# Mutating a nanobody against a Streptomyces carrier domain-containing protein

Target, a carrier domain-containing protein from Streptomyces: MDTPQAAHDRDIAWRIGRQVRSLLAVPDALTDDELAWADLFDHGLTSKEALVLVAWLKDEFGVNVQPRVVWGDPYVAALTELVASGGNGR

Starting nanobody, numbered sequentially along the chain: QVQLVESGGGLVQAGDSLRVSCAGSGFELGPTPIGWFRQAPGKEREFVASIISETLIIYADSVRGRFTISRDNAESMMYLQMNSLKPEDTAVYYCAALVRIPFSRGAGGRTLYWGQGTQVTVSS

Predicted structure:
């Protein structure tokens, strides 16, 4: 059983992973944990999807990041850490 | 200049415990998402455990309750404590890190680095 904070942070990772699956061509065989550590450029991340992710992160988590932050951190694991830390990814 | 070096692998019996270690150099461990992966002969590399943030630690279902990931930021060391080992845990274990590199992808994006691996063999 996780602590309440750990459960909250895991929910963040799962939600970001689901959004990424809806935006990109992620193989069904790739598990959520494996996806978290996959380079999203290998799965079709472009500037268009980065803009969608930025808007979605703001709407979903209240995190204001520029597209260059998503582009520089193209991993669900890295985006999760960014969200969990309060969006201080400058 | 970023390096990850695993150690501590070996041959053990089912039911034994073993701790593998990963020494990181060329980056600061504290703000860095880290993980352990493993690859058995003839299989694809699979996720084992990760520390994404100070409060977000994730385990694969197959190891939950038996393995513990940890780190010592001051010593730049990452650990995987493996208890109640099974023959199915036999694999090369790799540490991984999403290291922030200056000038990568503009303002210093992250790049995924892997260690060379350490062999863990569990006999029945």
């Amino acid at each position: 059983m996780d602590t309440p904070q750990a459960a909250h942070d895991r929910d963040i990772a799962w939600r970001i992973g689901r959004q990424v699956r809806s935006l990109l061509a992620v193989p069904d065989a790739l598990t959520d944990d494996e996806l978290a550590w996959a380079d999203l450029f290998d799965h079709g991340l472009t500037s268009k999807e980065a803009l969608v992710l930025v808007a979605w992160l703001k709407d979903e988590f209240g995190v204001n990041v520029q597209p260059r932050v998503v582009w520089g951190d193209p991993y669900v694991a890295a985006l999760t850490e960014l969200v969990a830390s309060g969006g201080n990814g400058r | 200049q970023v390096q990850l070096v695993e150690s501590g692998g070996g041959l053990v019996q089912a039911g034994d415990s073993l701790r593998v270690s990963c020494a990181g150099s060329g980056f600061e461990l504290g703000p860095t998402p880290i993980g352990w992966f493993r690859q058995a002969p003839g299989k694809e590399r699979e996720f084992v455990a990760s520390i994404i943030s100070e409060t977000l630690i994730i385990y694969a279902d197959s190891v939950r309750g038996r393995f513990t990931i940890s780190r010592d930021n001051a010593e730049s060391m990452m650990y995987l404590q493996m208890n109640s080992l099974k023959p199915e845990d036999t694999a090369v274990y790799y540490c991984a890190a999403l290291v922030r590199i200056p000038f990568s992808r503009g303002a210093g994006g992250r790049t995924l680095y892997w260690g060379q691996g350490t062999q863990v063999t569990v006999s029945s």

All structures and binding changes here are computed predictions, and none is confirmed by measurement.

## Step 1: I to V at position 52, L to V at position 56

These two CDR2 mutations are predicted to weaken binding. In the starting design, our first template, I52 rests against the target's A77, T80 and E81, and L56 against its D9 and R10. The mutant cannot be placed reliably. Valine may be too short at either site, or both.

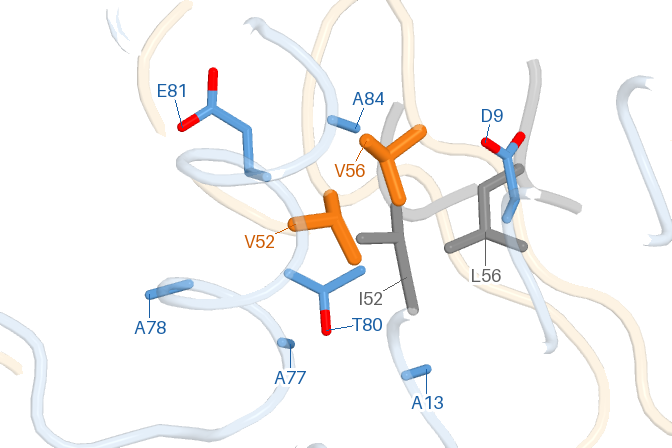
Valines at 52 and 56 near target D9, A77, T80 and E81, with old side chains gray, new ones orange and target residues blue. Here and below, any dashes link polar atoms that lie close in one sampled model; only those that persist from model to model count as bonds in the text.

## Step 2: P to I at position 33

Isoleucine at this CDR1 position is computed to be favorable. Proline touches the target's W37 and E81; isoleucine keeps both and adds A77 and A78. Its branched, nonpolar side chain probably covers the tryptophan and alanines more fully. Binder A96 also gains contact with W37. This mutant becomes the template.

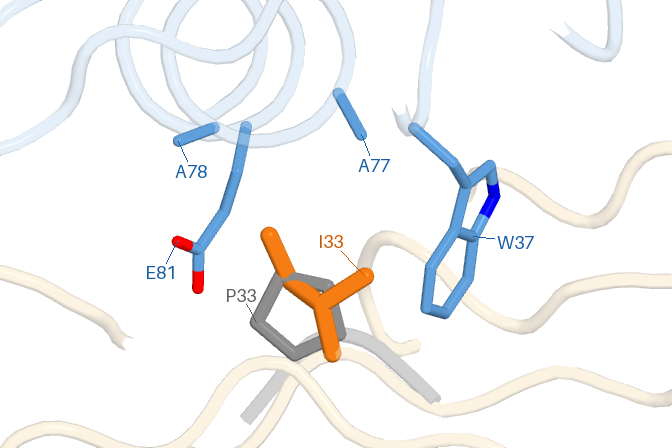
P to I at position 33, with target W37, A77, A78 and E81.

## Step 3: R to P at position 105

With proline here in CDR3, the modelled interface deteriorates. R105 forms a salt bridge with the target's D39 and lies along F41, G72 and P74, whereas proline holds no lasting contact. Binder F47 also loses target W37. Arginine's reach seems to matter, and proline may additionally constrain the loop. R105 stays.

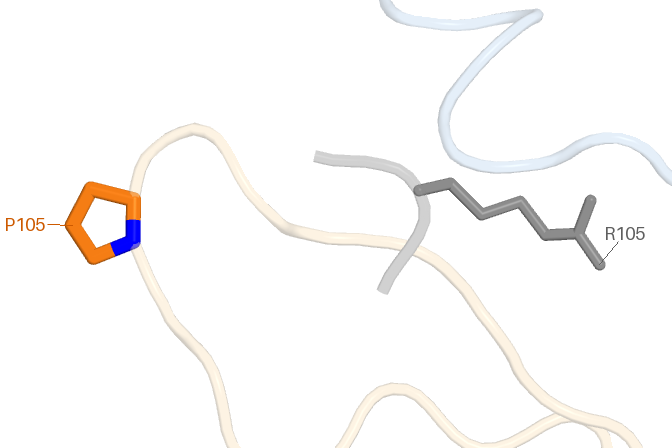
R to P at position 105, with the old binder laid onto the new pose and no target residue close enough to draw.

## Step 4: G to P at position 109

The predicted effect of this CDR3 proline is negative. Glycine only grazes the target's G72 and D73. Proline settles against G72, but neighboring binder R110 loses its backbone hydrogen bond to D73. The rigid ring may disturb the loop shape that this bond needs, and the template keeps glycine.

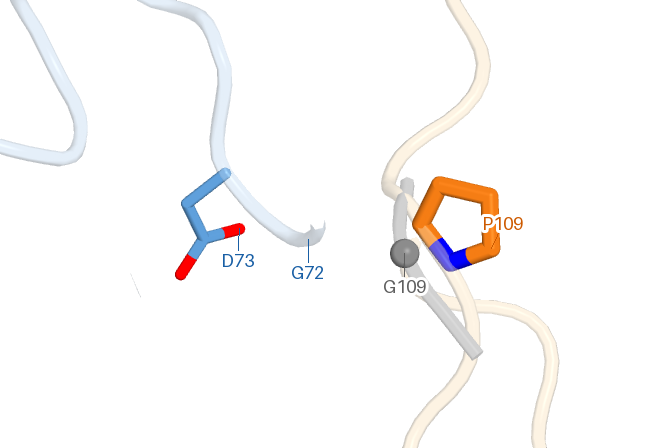
G to P at position 109, with target G72 and D73.

## Step 5: A to F at position 96

Phenylalanine at the base of CDR3 is predicted to weaken binding greatly. The small A96 already touches the target's W37, and the mutant yields no trustworthy pose. There is probably no room for another ring beside that tryptophan, so alanine remains.

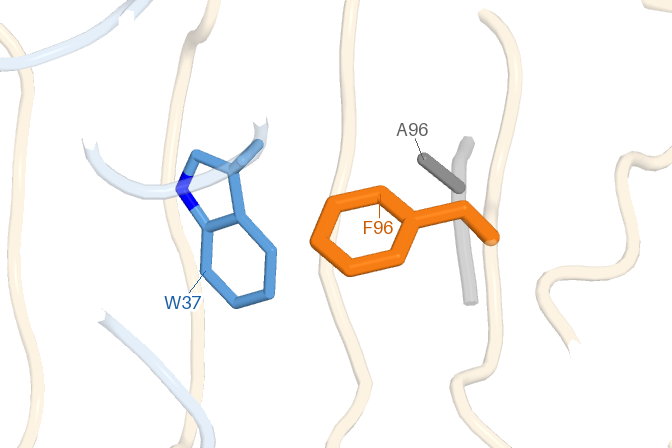
A to F at position 96, with target W37.

## Step 6: S to T at position 53, T to V at position 55

This CDR2 pair is far superior by the score. S53 only brushes the target's E81, while T53 packs against E81 and D9 and hydrogen-bonds to D9. T55 has no stable contact in the current template, while V55 lies on the target's Q5 and A6.

Threonine offers both a hydroxyl and a methyl group, and valine suits a helix surface presenting alanine, though their contributions cannot be separated. The gain comes despite binder I52 losing target E81 and binder R110 losing a salt bridge to target D73. Both mutations enter the template.

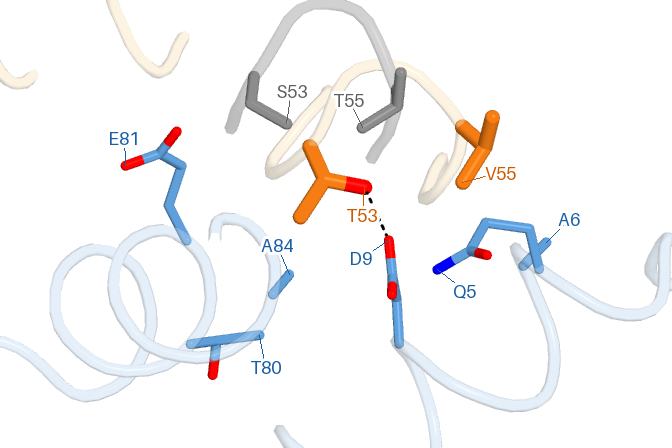
S to T at position 53 and T to V at position 55, with target Q5, A6, D9 and E81.

## Step 7: I to Q at position 33, I to L at position 58

Together, these mutations are computed to be unfavorable. Q33 touches the target's A77 and hydrogen-bonds to its backbone, but gives up W37, A78 and E81. In CDR2, L58 rests on target D33, which isoleucine only skims. Among other rearrangements, binder I57 loses its backbone hydrogen bond to target R10. Lost nonpolar coverage is a plausible cause, although either mutation could contribute. Neither is kept.

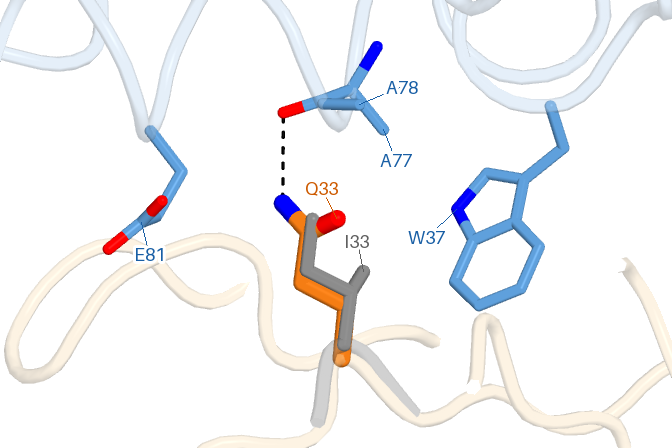
I to Q at position 33, with target W37, A77, A78 and E81.

## Step 8: I to D at position 34, G to R at position 35

The modelled interface deteriorates sharply with these CDR1 charges. Both original residues sit at the fringe of the target's W37. D34 stays there, while R35 presses against the ring, and the pose shifts. Binder I33 loses target W37, A77 and A78, and binder R64 and D61 come near target D33, one attracted and one repelled. Added bulk or charge may be displacing the nanobody. The template is unchanged.

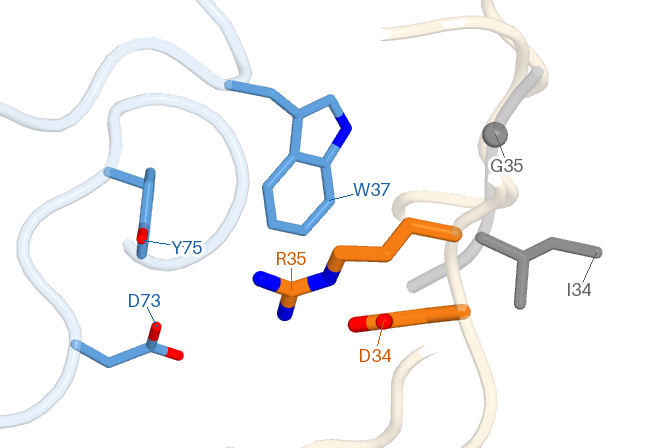
I to D at position 34 and G to R at position 35, with target W37, D73 and Y75.

## Step 9: I to L at position 57

This CDR2 swap leaves predicted binding about the same. Both residues hydrogen-bond to the target's R10 through their backbone, which likely explains why the side-chain change matters little. Isoleucine is retained.

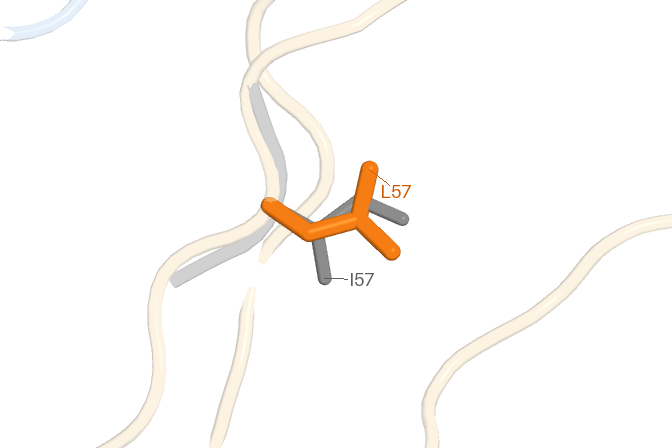
I to L at position 57, with no target residue close enough to draw.

## Step 10: I to N at position 58, R to L at position 100

The two mutations are predicted to strengthen binding. I58 makes only glancing contact with the target's R10 and D33, whereas N58 hydrogen-bonds to R10, a natural partner for an amide oxygen. In CDR3, L100 gives up arginine's salt bridge to target D73 and just grazes target R90.

Elsewhere, binder A107 reaches target R68 and binder R110 reaches target A78, while binder T53 loses target E81. The new hydrogen bond, the changed CDR3 contacts or both may account for the gain. The pair is carried into the template.

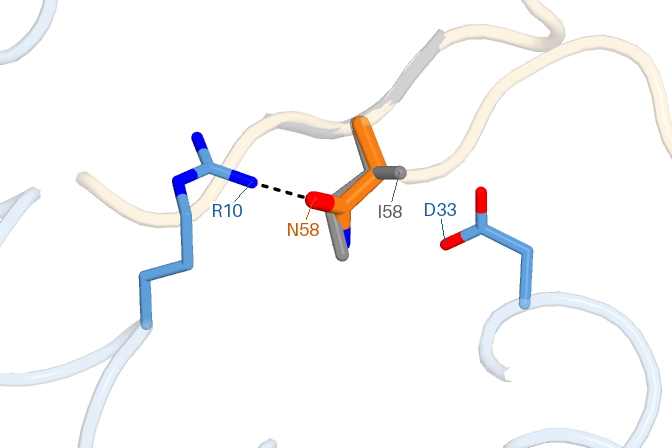
I to N at position 58, with target R10 and D33.

## Step 11: R to L at position 110

Leucine at this CDR3 position is inferior by the score. It preserves the backbone hydrogen bonds to the target's G72 and D73, still touches A78 and adds packing against D73. It also removes a positive charge from beside target R90, but sacrifices the salt bridge to E81. That bridge appears to outweigh the repulsion, and R110 stays.

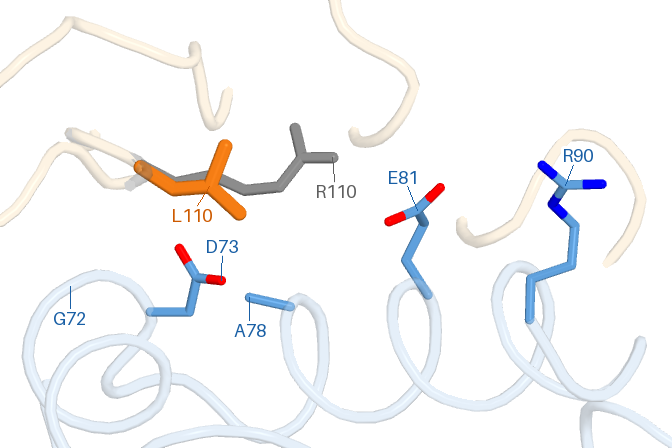
R to L at position 110, with target G72, D73, A78, E81 and R90.

## Step 12: I to L at position 52, L to E at position 98

The predicted effect of this combination is strongly negative. In the template, I52 contacts the target's A77 and T80, and L98 in CDR3 lies against its W37 and Y75. No dependable pose emerges for the mutant. Burying a carboxylate against aromatic rings is likely costly, but leucine at 52 may share the blame. Both mutations are dropped.

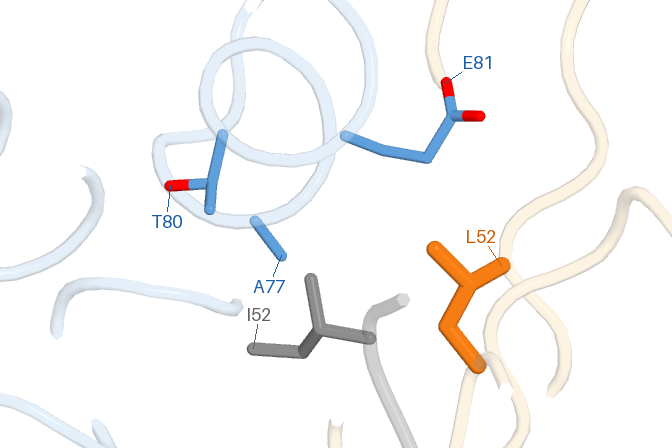
I to L at position 52, with the variant laid onto the earlier pose beside target A77, T80 and E81.

## Step 13: Y to F at position 59

Removing this CDR2 hydroxyl is computed to be roughly neutral. Tyrosine and phenylalanine both make only marginal contact with the target's D33, so the hydroxyl seems to contribute little. The template keeps tyrosine.

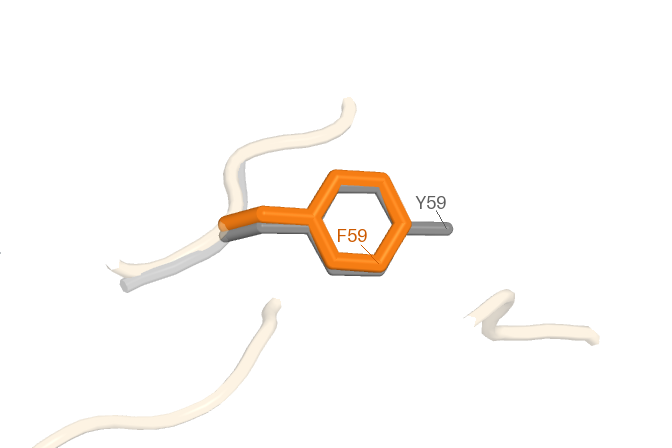
Y to F at position 59, with no target residue close enough to draw.

## Step 14: I to H at position 33, R to I at position 105

This pair is far inferior by the score. H33 keeps the target's W37, A77 and E81 and adds a hydrogen bond to E81, but loses A78. I105, like proline before it, fails to hold arginine's contacts with target F41, G72 and P74. Nearby contacts also shift, with binder T53 taking over target T80 from I52. The loss at 105 echoes step 3, though histidine may add to the cost. Neither mutation is adopted.

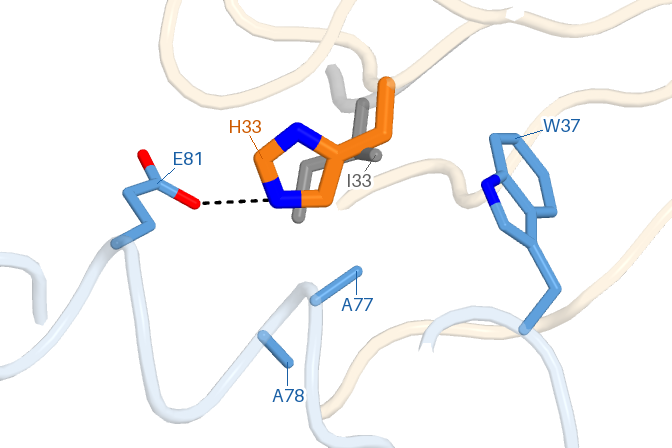
I to H at position 33, with target W37, A77, A78 and E81.

## Step 15: I to L at position 52, V to G at position 55

These CDR2 mutations are predicted to weaken binding substantially. L52 trades the target's A77 for E81 while keeping T80. G55, lacking a side chain, loses target Q5 and A6. Binder T53 also switches its hydrogen bond from target D9 to E81. The loop appears to loosen its hold on the target's N-terminal helix, through either mutation or both. The template stands.

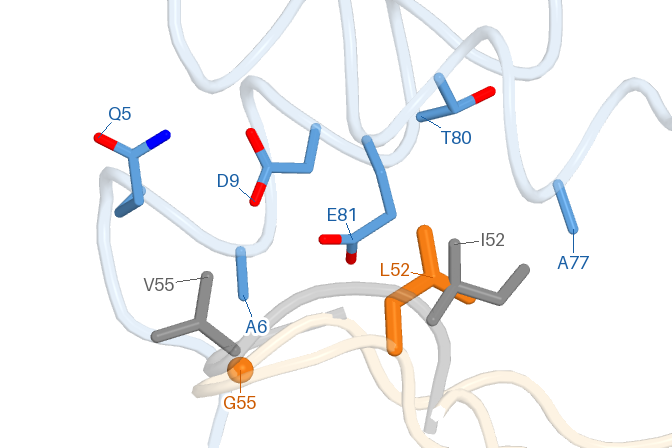
I to L at position 52 and V to G at position 55, with target Q5, A6, D9, A77, T80 and E81.

## Step 16: T to Y at position 53, N to Y at position 58

The two tyrosines are computed to be highly unfavorable. Y53 abandons the hydrogen bond to the target's D9 and lies against E81, A84 and S85. Y58 replaces the hydrogen bond to target R10 with packing on R10 and A13. Binder V55 loses target Q5 and A6. The rings may be too large to preserve the fit of CDR2, and both are discarded.

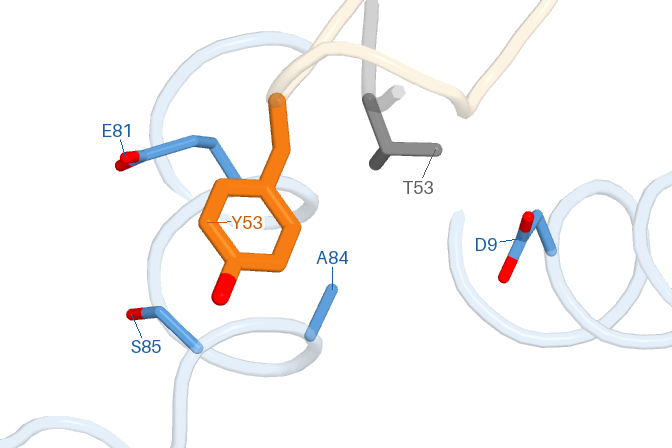
T to Y at position 53, with target D9, E81, A84 and S85.

## Step 17: G to D at position 35, G to F at position 109

With both glycines replaced, the modelled interface deteriorates severely. G35 sits just at the edge of the target's W37, and G109 at the edge of its G72 and D73. The mutant has no reliable pose, so the cause is uncertain. As in steps 4 and 8, these sites may need glycine's small size or flexibility. Both glycines stay.

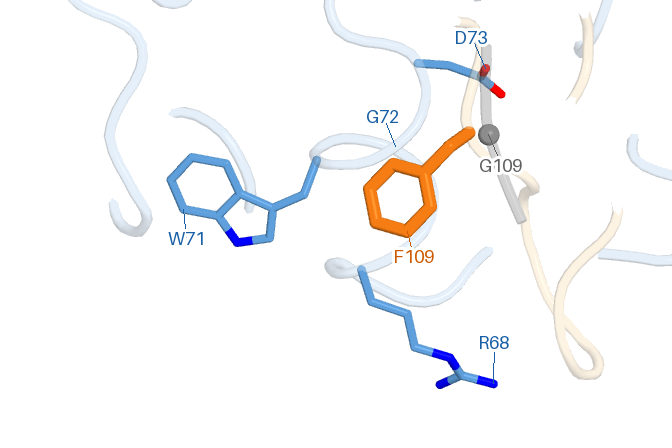
G to F at position 109, with the variant laid onto the earlier pose beside target R68, W71, G72 and D73.

## The resulting design

The best design is the template from step 10, carrying I33, T53, V55, N58 and L100. It is far superior to the start by the score, and its interface is predicted with confidence.

Final sequence: QVQLVESGGGLVQAGDSLRVSCAGSGFELGPTIIGWFRQAPGKEREFVASIITEVLINYADSVRGRFTISRDNAESMMYLQMNSLKPEDTAVYYCAALVLIPFSRGAGGRTLYWGQGTQVTVSS

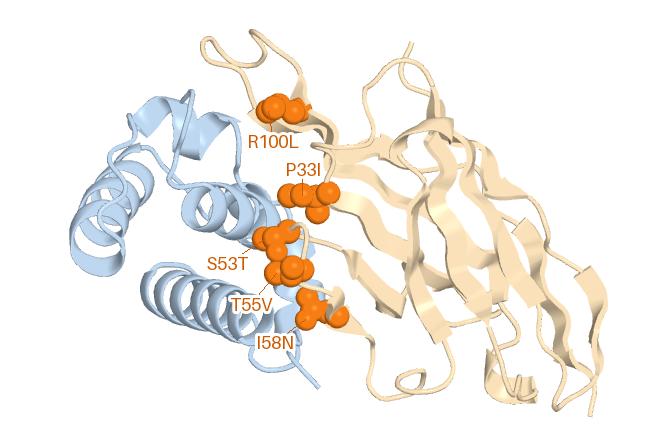
The final complex, with the target pale blue, the binder pale orange and side chains that differ from the start as orange spheres.

## What this target wants from a binder

The predictions favor a close, mostly nonpolar cradle around the target's W37, formed by binder I33, F37, F47, S50, A96, L98 and L112. Isoleucine at 33 extends this surface to target A77 and A78, and I52 covers target A77 and T80.

Along the target's N-terminal helix, they favor modest-sized CDR2 side chains: T53 bonding to D9, V55 resting on Q5 and A6, L56 lying against D9 and R10, and N58 bonding to R10. Support for these comes from paired mutations. Binder positions 57 and 59 tolerate the conservative swaps tried.

In CDR3, the predictions favor arginine at 105, reaching target F41, G72 and P74, and at 110, pairing with target E81 while its backbone bonds to G72 and D73. The salt bridge from binder position 100 appears dispensable.

They disfavor a large ring at binder position 96 and proline at 105 or 109. With less certainty, since the mutations came in pairs, they also argue against charges near target W37, polar residues at binder position 33, replacing I52 or G35, and tyrosines at 53 and 58.